# Antibody Fv variants against acetoacetyl-CoA synthetase

Target, acetoacetyl-CoA synthetase from Actinomycetes: MEELKEIAEALVVGIEQDGGHYWMPLFVTTTDGTDVDDVLREKIRNAIRHGASPRHVPDEIIQAPGIPHTRTGKKLEVPVKRLLRGDAPDTVVDPGSVDRPELIDWYARIGAAHRTRRGIALGSAPSRSATRHDERALQ

Starting Fv, numbered sequentially along each chain: VH: EVQLLESGGGLVQPGGSLRLSCAASGFTFSFSLTSWVRQAPGKGLEWVSAINDDGSSTYYADSVKGRFTISRDNSKNTLYLQMNSLRAEDTAVYYCAKLSYKSSYWGQGTLVTVSS VL: DIQMTQSPSSLSASVGDRVTITCRASQSVILLLNWYQQKPGKAPKLLIYAAFALASGVPSRFSGSGSGTDFTLTISSLQPEDFATYYCQQDLNYSSITFGQGTKVEIK

A model of the two together, with the target as the first chain:
């Protein structure tokens, strides 16, 4: 994934969802401020398809403002997974231990958005029920 | 509870400089950004700049890059916006806002008027 | 930059009316779209985040919908305190946060 010259960093995570569904977003940052457009997304998909397998192609490719690291440079993969599942930021990581703590809030926003979208797409009991649970947890 | 109070607005000539302050209380080091958002008279909201709580990350709108500098002094719980090379289009009420993924806290705003 | 275009620019409505405001982004913001309410002489107040989620203390008559580039704020039964200007805002990119131009909701 980081083999493409347009990509500065990448982080793939796998998120189990209600009903056994799996969501696998790929977060990327670009070199030189390049925007991630459909051409670049297809380049990324093809690189993964040929370099690994079609089953490793992510469900979404999302341009991020950054990939969070510990202050010693280790990618915070498990914290990002927990944020995307809905864990509150202050239970996931200490702000003082992260190189760019504002990124934690960003991934929490993505997690909230995904959970809301999933509640609507599942067509379960009125989305208000799922939204009320998510809303309370997010507060 | 987070409370924000802006100060330092006033009348200044084009090409001049002004420093805005935002006194903050009721928060600890966190994951959110604190922003300056402005609103020209009778117009909509425009985001200007943001800084994280330890000052290590700063962000600027293209319209102000190179002219405005955001900073903070955590010993005083105060944010600053240094505005240089001011133009008439910078005339606005400037709000200080702490924005998180599910909540926002805003000051009352301070008026900056850039006029000859 | 991602431009946010609201429609309508203003509307007149009566108490009890259903009000719909739309917001269109120049490119996908996924669901990272917020709605703010602003009354004259006051700072904005967050109503909705992540396109759908109500901020704390916001009445259930407010709802959001949409995804990608097209979003809607709905007030199911307009109340006297809801006469205000409403802004959509995207925060997908921290160096390019943008607001819509606003929609003024006035009493008929």
């Amino acid at each position: 994934m980081e083999e493409l010259k347009e990509i500065a960093e990448a982080l793939v995570v796998g998120i189990e969802q209600d009903g056994g569904h799996y969501w696998m977003p790929l977060f990327v940052t670009t070199t030189d401020g390049t925007d991630v457009d459909d051409v670049l997304r297809e380049k990324i998909r093809n690189a993964i398809r040929h370099g690994a397998s079609p089953r490793h192609v992510p469900d979404e490719i999302i341009q991020a403002p950054g990939i969070p690291h510990t202050r010693t440079g280790k990618k915070l993969e498990v914290p990002v997974k927990r944020l995307l599942r809905g864990d509150a930021p202050d239970t996931v990581v200490d702000p003082g231990s992260v190189d760019r703590p504002e990124l934690i809030d960003w991934y929490a926003r993505i997690g909230a958005a995904h959970r809301t979208r999933r509640g609507i797409a599942l067509g379960s009991a009125p989305s208000r029920s799922a939204t009320r649970h998510d809303e309370r947890a997010l507060q | 509870e987070v409370q924000l109070l802006e100060s330092g607005g006033g009348l200044v000539q084009p090409g001049g400089s002004l420093r805005l302050s935002c006194a903050a209380s009721g928060f600890t080091f966190s994951f959110s950004l604190t922003s300056w958002v402005r609103q020209a008279p009778g117009k909509g909201l425009e985001w200007v700049s943001a800084i994280n709580d330890d000052g290590s990350s700063t962000y600027y709108a293209d319209s102000v890059k190179g002219r405005f500098t955001i900073s903070r002094d955590n010993s005083k719980n105060t944010l600053y916006l240094q505005m240089n090379s001011l133009r008439a289009e910078d005339t606005a009420v400037y709000y200080c806002a702490k924005l998180s993924y599910k909540s926002s806290y805003w000051g009352q705003g301070t008026l900056v008027t850039v006029s000859s | 930059d991602i431009q946010m275009t609201q429609s309508p620019s203003s509307l007149s409505a009566s108490v009890g009316d259903r009000v719909t405001i739309t917001c269109r982004a120049s490119q996908s913001v996924i669901l990272l779209l917020n709605w703010y309410q602003q009354k004259p002489g006051k700072a904005p107040k967050l109503l909705i985040y992540a396109a759908f989620a109500l901020a704390s203390g916001v009445p259930s008559r407010f709802s959001g919908s949409g995804s990608g580039t097209d979003f809607t704020l709905t007030i199911s039964s307009l109340q006297p305190e809801d006469f205000a200007t409403y802004y959509c805002q995207q925060d997908l990119n921290y160096s390019s946060i943008t607001f819509g131009q606003g929609t003024k909701v006035e009493i008929k």

All structures and effects on binding described here are computed by a model, not measured.

## VH S57N, VL L31W and VL A53N

These mutations are predicted to stabilize the complex, and the variant becomes the incumbent. In CDR-L1, VL L31 touches only target A113 and R117, whereas the broad tryptophan ring also reaches W23, E60, I110 and H114. VL N53 adds a hydrogen bond to target T116 that alanine's side chain cannot make, and VH N57 preserves serine's bond to target E102. The wider packing plausibly helps, though the three effects cannot be separated.

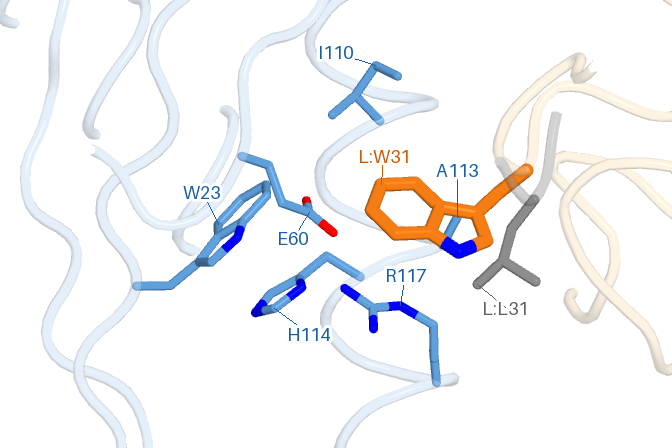
VL L31W beside target W23, E60, I110, A113, H114 and R117, with the old side chain gray, the new one orange and the target blue. In every panel, a dashed line is a polar contact in that particular model; the text counts only contacts that most of the models share.

## VH S30W, F31N, N52K and N57E

The result is a large predicted loss. In CDR-H1, VH F31 covers a patch that includes target P89, V93, P95 and I104, but the small, polar asparagine touches only P101. VH W30 finds no lasting partner. VH K52 forms a salt bridge with target E102 at the price of sitting near the positive R100, while VH E57 gives up the hydrogen bond to E102.

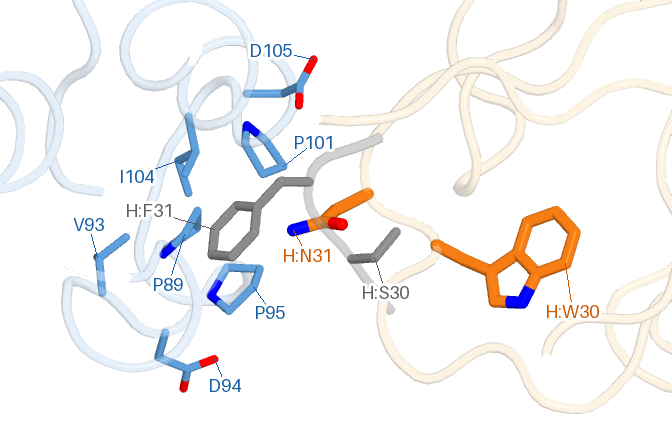
VH F31N and S30W near target P89, V93, P95, P101 and I104.

## VH S32Y and Y101W

This pair ranks far lower, and the model cannot place the Fv reliably. In the incumbent, VH Y101 of CDR-H3 lies against target P89, D105, A108 and R109, while VH S32 grazes D105. Enlarging both may crowd this spot, though no trustworthy structure shows it.

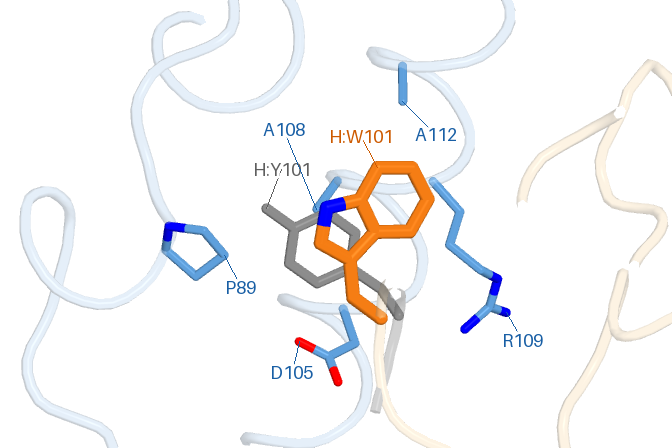
VH Y101W, overlaid on the incumbent's pose, near target P89, D105, A108 and R109.

## VH S30D, VH F31D, VL L32A and VL N53L

The combination is computed to be highly unfavorable and yields no dependable binding mode. The VH aspartates would put negative charge near a greasy patch bordered by target D90 and D94. VL A32 shortens a leucine that rests on target W106, R109 and I110, and VL L53 cannot hydrogen-bond to T116 as asparagine does. Any of these could contribute.

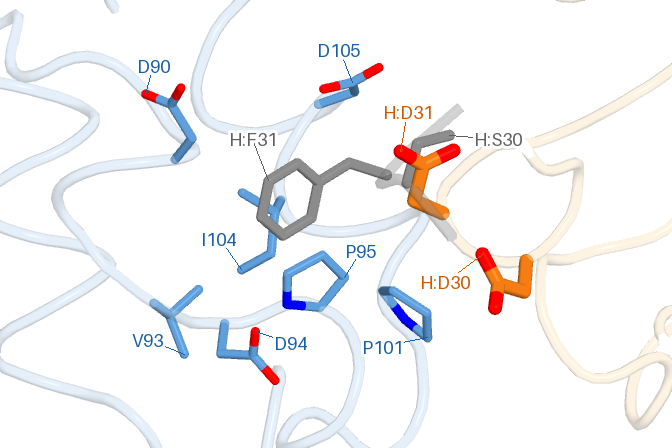
VH F31D and S30D, overlaid on the incumbent's pose, near target D90, V93, D94, P95 and I104.

## VH N52R, VH Y59K, VL F52Q and VL D91W

These four are predicted to destabilize the complex severely, leaving its geometry uncertain. They replace the VH hydrogen bonders at target R100 and E102, the VL ring against A113, T116 and R117, and the VL aspartate paired with R109. The two new positive charges might also be repelled by target R100.

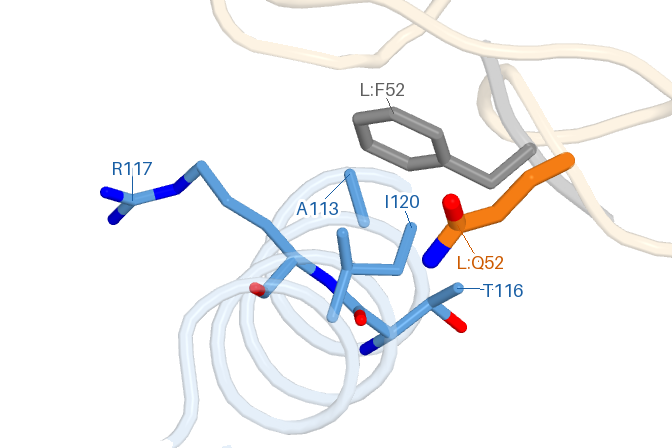
VL F52Q, overlaid on the incumbent's pose, near target A113, T116, R117 and I120.

## VH S100F and VL Y94F

A predicted gain makes this variant the new incumbent. VH S100 only brushes target D105, while phenylalanine settles against both D105 and P89. In CDR-L3, VL F94 loses tyrosine's hydrogen bond to the target E102 backbone and lies against P65, E102 and L103. VH S30 and F31 also gain backbone bonds to the target. Added packing may outweigh the lost polar contacts, which include the salt bridge from VH D54 to target R71.

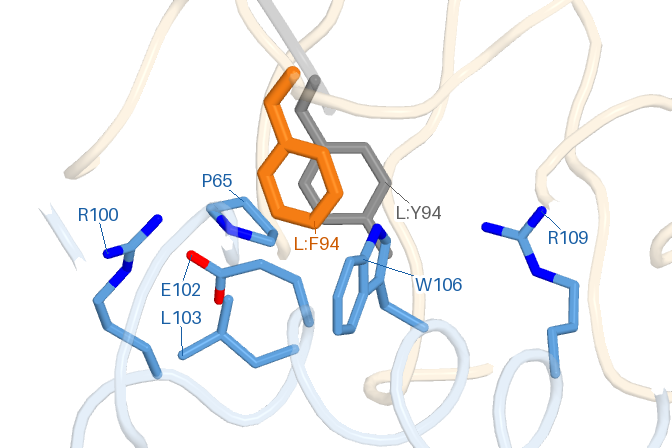
VL Y94F among target P65, E102, L103 and W106.

## VH D54N and K102S

The variant ranks about level with the incumbent, which stays. Neither original side chain holds a steady target contact in that design. VH N54 merely skims target R71 and VH S102 has no partner, consistent with both positions being peripheral.

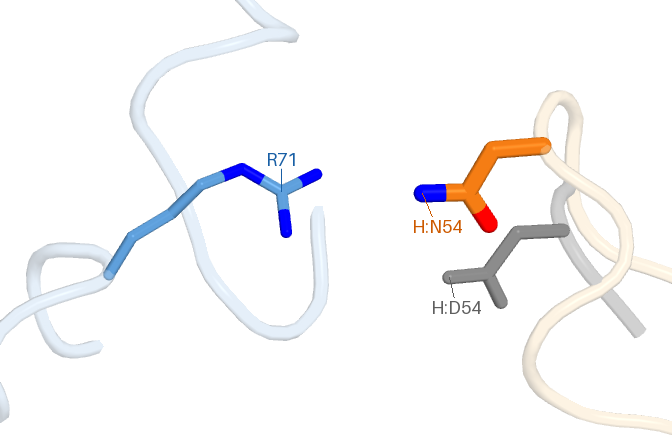
VH D54N beside target R71.

## VH L99S, VH K102S, VL L92V and VL S95D

This set ranks higher and is carried forward, although its own contacts hardly explain why. VH S99 still grazes target D105, VL V92 retains the backbone hydrogen bond to W106, and VH S102 and VL D95 have no stable partners. The effect may be indirect: VH Y101 moves from target P89 toward A108 and A112, and VH D54 pairs with R71 again.

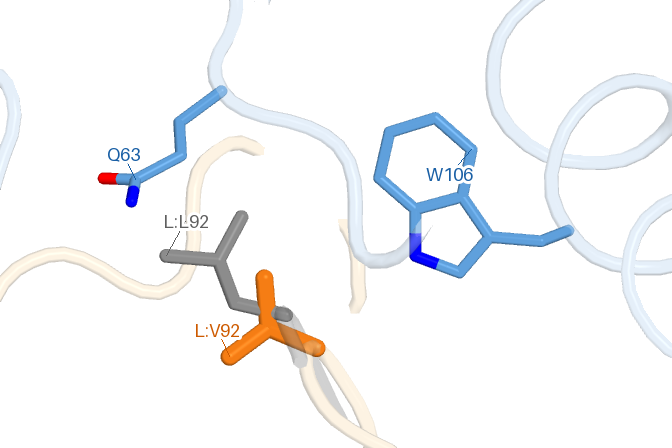
VL L92V near target Q63 and W106.

## VL W31L and F52I

The predicted loss is large. Leucine at VL 31 keeps target A113 and R117 but no longer reaches E60, I110 or H114, and VL I52 loses contact with A113. Two flat rings have become smaller, branched side chains, which probably cover this part of the helix less well.

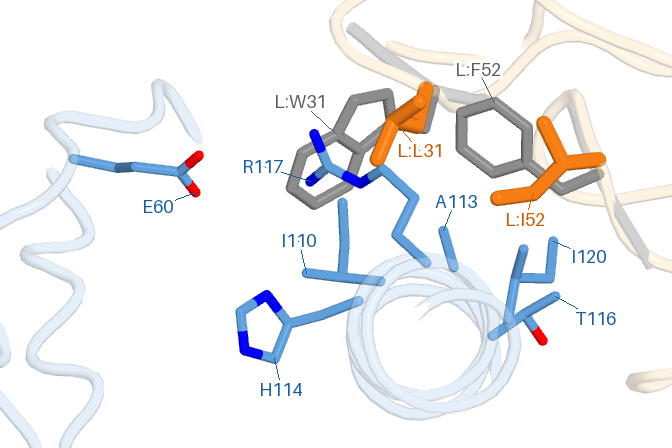
VL W31L and F52I near target E60, I110, A113, H114, T116 and R117.

## VH N57F and VL D91R

Together these are computed to be strongly unfavorable, and the Fv shifts on the target. VL R91 turns the salt bridge with target R109 into a meeting of positive charges, a likely source of repulsion. VH F57 also forfeits the hydrogen bond to target E102 without finding a steady replacement.

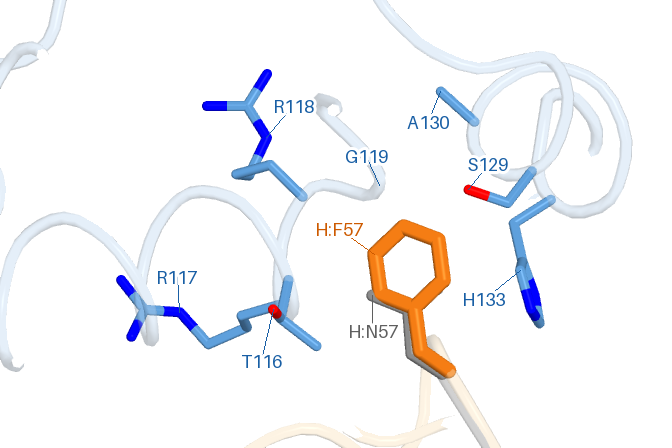
VH N57F, with the incumbent overlaid on the new pose, shown with target T116, R117, R118, S129 and H133.

## VH S32L and VL W31L

The variant ranks lower than the incumbent. VH L32 touches target D105 as serine does, while VL L31 again covers only A113 and R117. The Fv moves, and VL Y49 and A50 come off target R109. VL I30 picks up target W106 and I110, apparently too little to compensate.

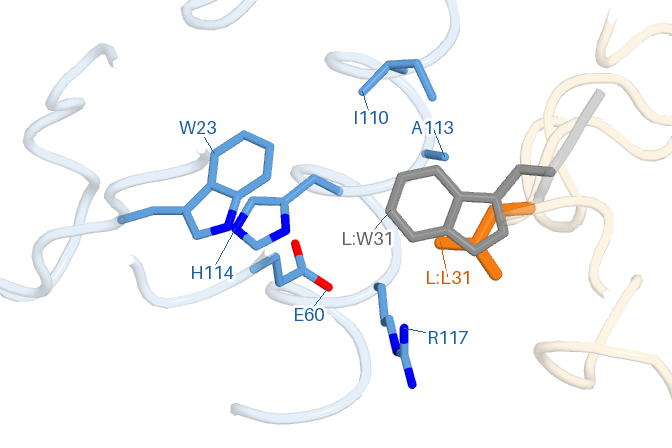
VL W31L near target W23, E60, I110, A113, H114 and R117.

## VH L33Y, VH S99D and VL L32V

A steep predicted loss comes with no credible pose. Tyrosine adds bulk where VH L33 meets target E102, and VH D99 would bring negative charge near D105. Valine may be too short to match the reach of VL L32 across target W106, R109 and I110. These remain untested explanations.

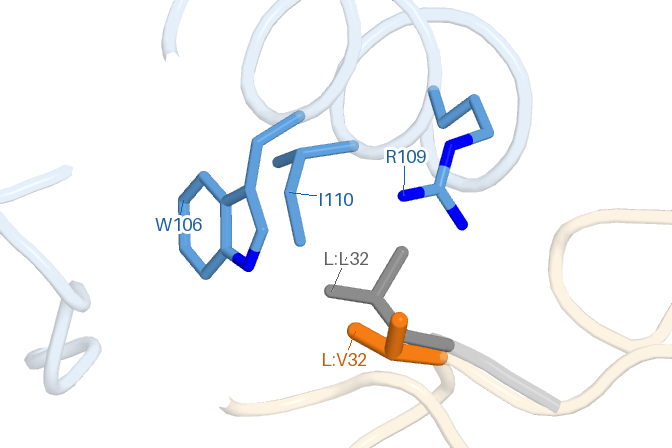
VL L32V, overlaid on the incumbent's pose, near target W106, R109 and I110.

## VL W31L and V92L

Restoring both starting leucines is predicted to destabilize the complex greatly. VL 92 bonds to target W106 through its backbone with either side chain. The clearer change is at VL 31, which again loses target E60, I110 and H114, making the missing tryptophan the likelier cause.

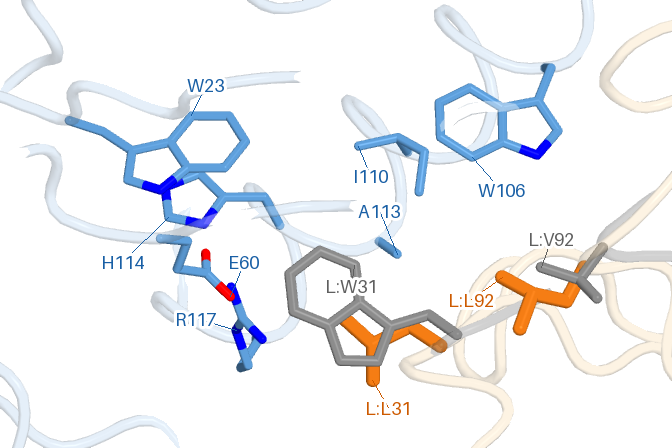
VL W31L and V92L near target W23, E60, W106, I110 and H114.

## VH F31Y, VH S99T, VH Y101H and VL V92L

This variant is computed to be unfavorable. VH Y31 keeps most of phenylalanine's packing and hydrogen-bonds to the target V93 backbone, while VH T99 and VL L92 leave their contacts unchanged. VH H101 retains the backbone bond to target D105 but loses tyrosine's packing on A108 and A112 and its hydrogen bond to R115. That shorter reach may account for the drop.

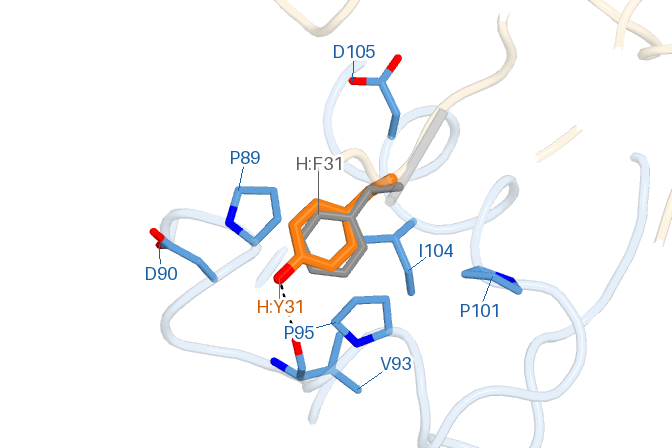
VH F31Y against target P89, D90, V93, P95 and I104.

## VH L33I, N52M, Y59F and S99D

The design ranks much lower, with no well-defined placement. Methionine cannot reproduce the hydrogen bond from VH N52 to target E102, and VH I33 and F59 alter the same neighborhood. VH D99 may again be repelled by target D105, though it is never tested alone.

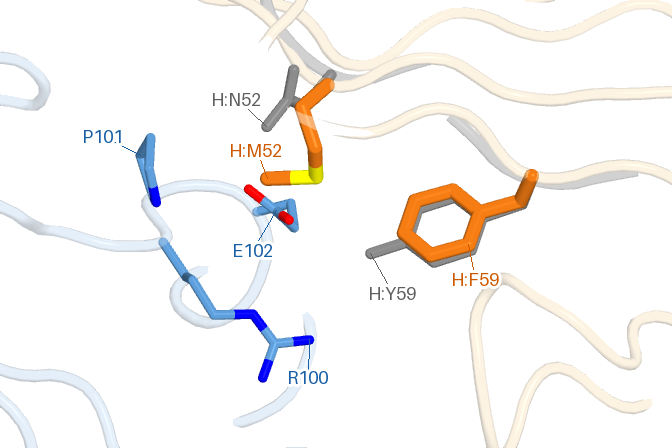
VH N52M and Y59F, overlaid on the incumbent's pose, near target R100, P101 and E102.

## VL W31L, V92T and F94D

These mutations bring a major predicted loss. VL D94 gains a salt bridge with target R100 but abandons phenylalanine's packing on P65, E102, L103 and W106. VL L31 again shrinks its footprint, while VL T92 keeps the backbone bond to W106. One new charge pair seems unable to replace two aromatic rings.

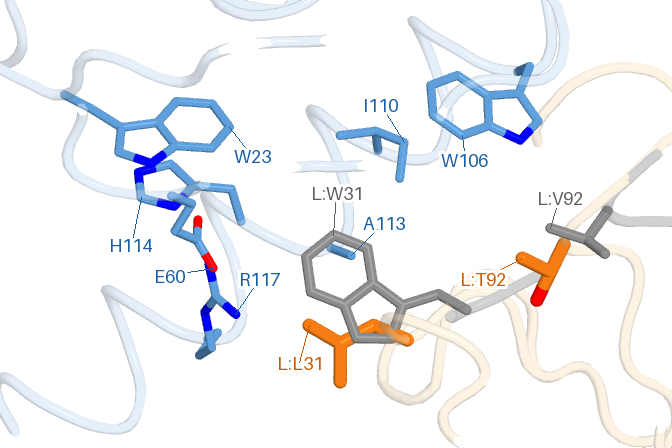
VL W31L and V92T near target E60, W106, I110, H114 and R117.

## VH F31D, VH F100S, VL W31L and VL F94Y

The variant is predicted to destabilize the complex sharply, and its pose is unresolved. Three mutations undo changes from earlier favorable variants. The other, VH F31D, would set a carboxylate on the nonpolar patch next to target D90, probably a poor match.

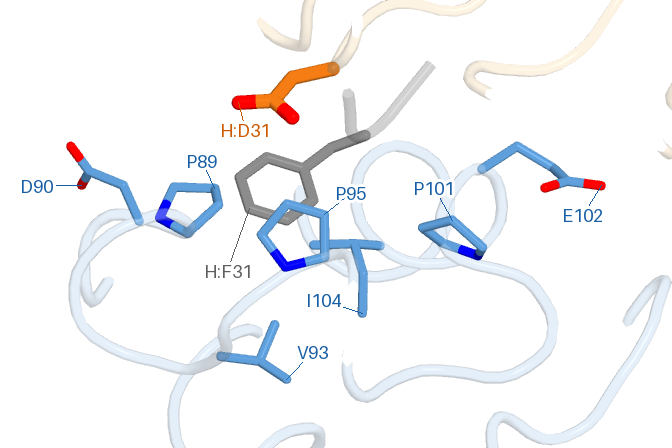
VH F31D, overlaid on the incumbent's pose, near target P89, D90, V93, P95 and I104.

## The resulting Fv and the target's preferences

The best design carries VH S57N, L99S, S100F and K102S with VL L31W, A53N, L92V, Y94F and S95D. It ranks far above the start, with a confidently modelled interface.

Its sequence: VH: EVQLLESGGGLVQPGGSLRLSCAASGFTFSFSLTSWVRQAPGKGLEWVSAINDDGSNTYYADSVKGRFTISRDNSKNTLYLQMNSLRAEDTAVYYCAKSFYSSSYWGQGTLVTVSS VL: DIQMTQSPSSLSASVGDRVTITCRASQSVIWLLNWYQQKPGKAPKLLIYAAFNLASGVPSRFSGSGSGTDFTLTISSLQPEDFATYYCQQDVNFDSITFGQGTKVEIK

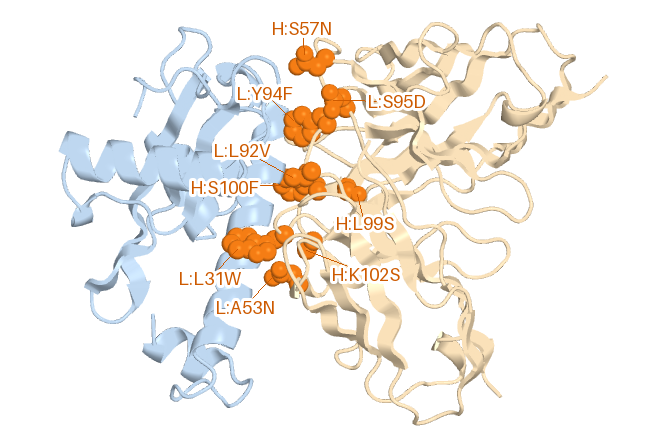
The final complex, with the target pale blue, the Fv pale orange and side chains that differ from the start as orange spheres.

The predictions favor aromatic coverage along and beside the target helix running from P101 to R117. VL W31 spans target E60, I110 and H114, and every variant that returns it to leucine ranks lower. VH F31 covers target P89, V93, P95 and I104, with VH F100 nearby. VH Y101 reaches target A108, A112 and R115, VL F94 covers P65, L103 and W106, and VL L32 and F52 add further nonpolar packing.

The favored polar partners are an acid at VL 91 for target R109, amides at VH 52 and 57 for E102, and an amide at VL 53 for T116. VH 54 and 102 appear more tolerant.

The predictions argue against shrinking the aromatic side chains, placing aspartate at VH 31 or 99, facing target R109 with positive charge, or adding bulk around E102 and D105. Because every variant combines mutations, these preferences are inferred from patterns rather than established one position at a time.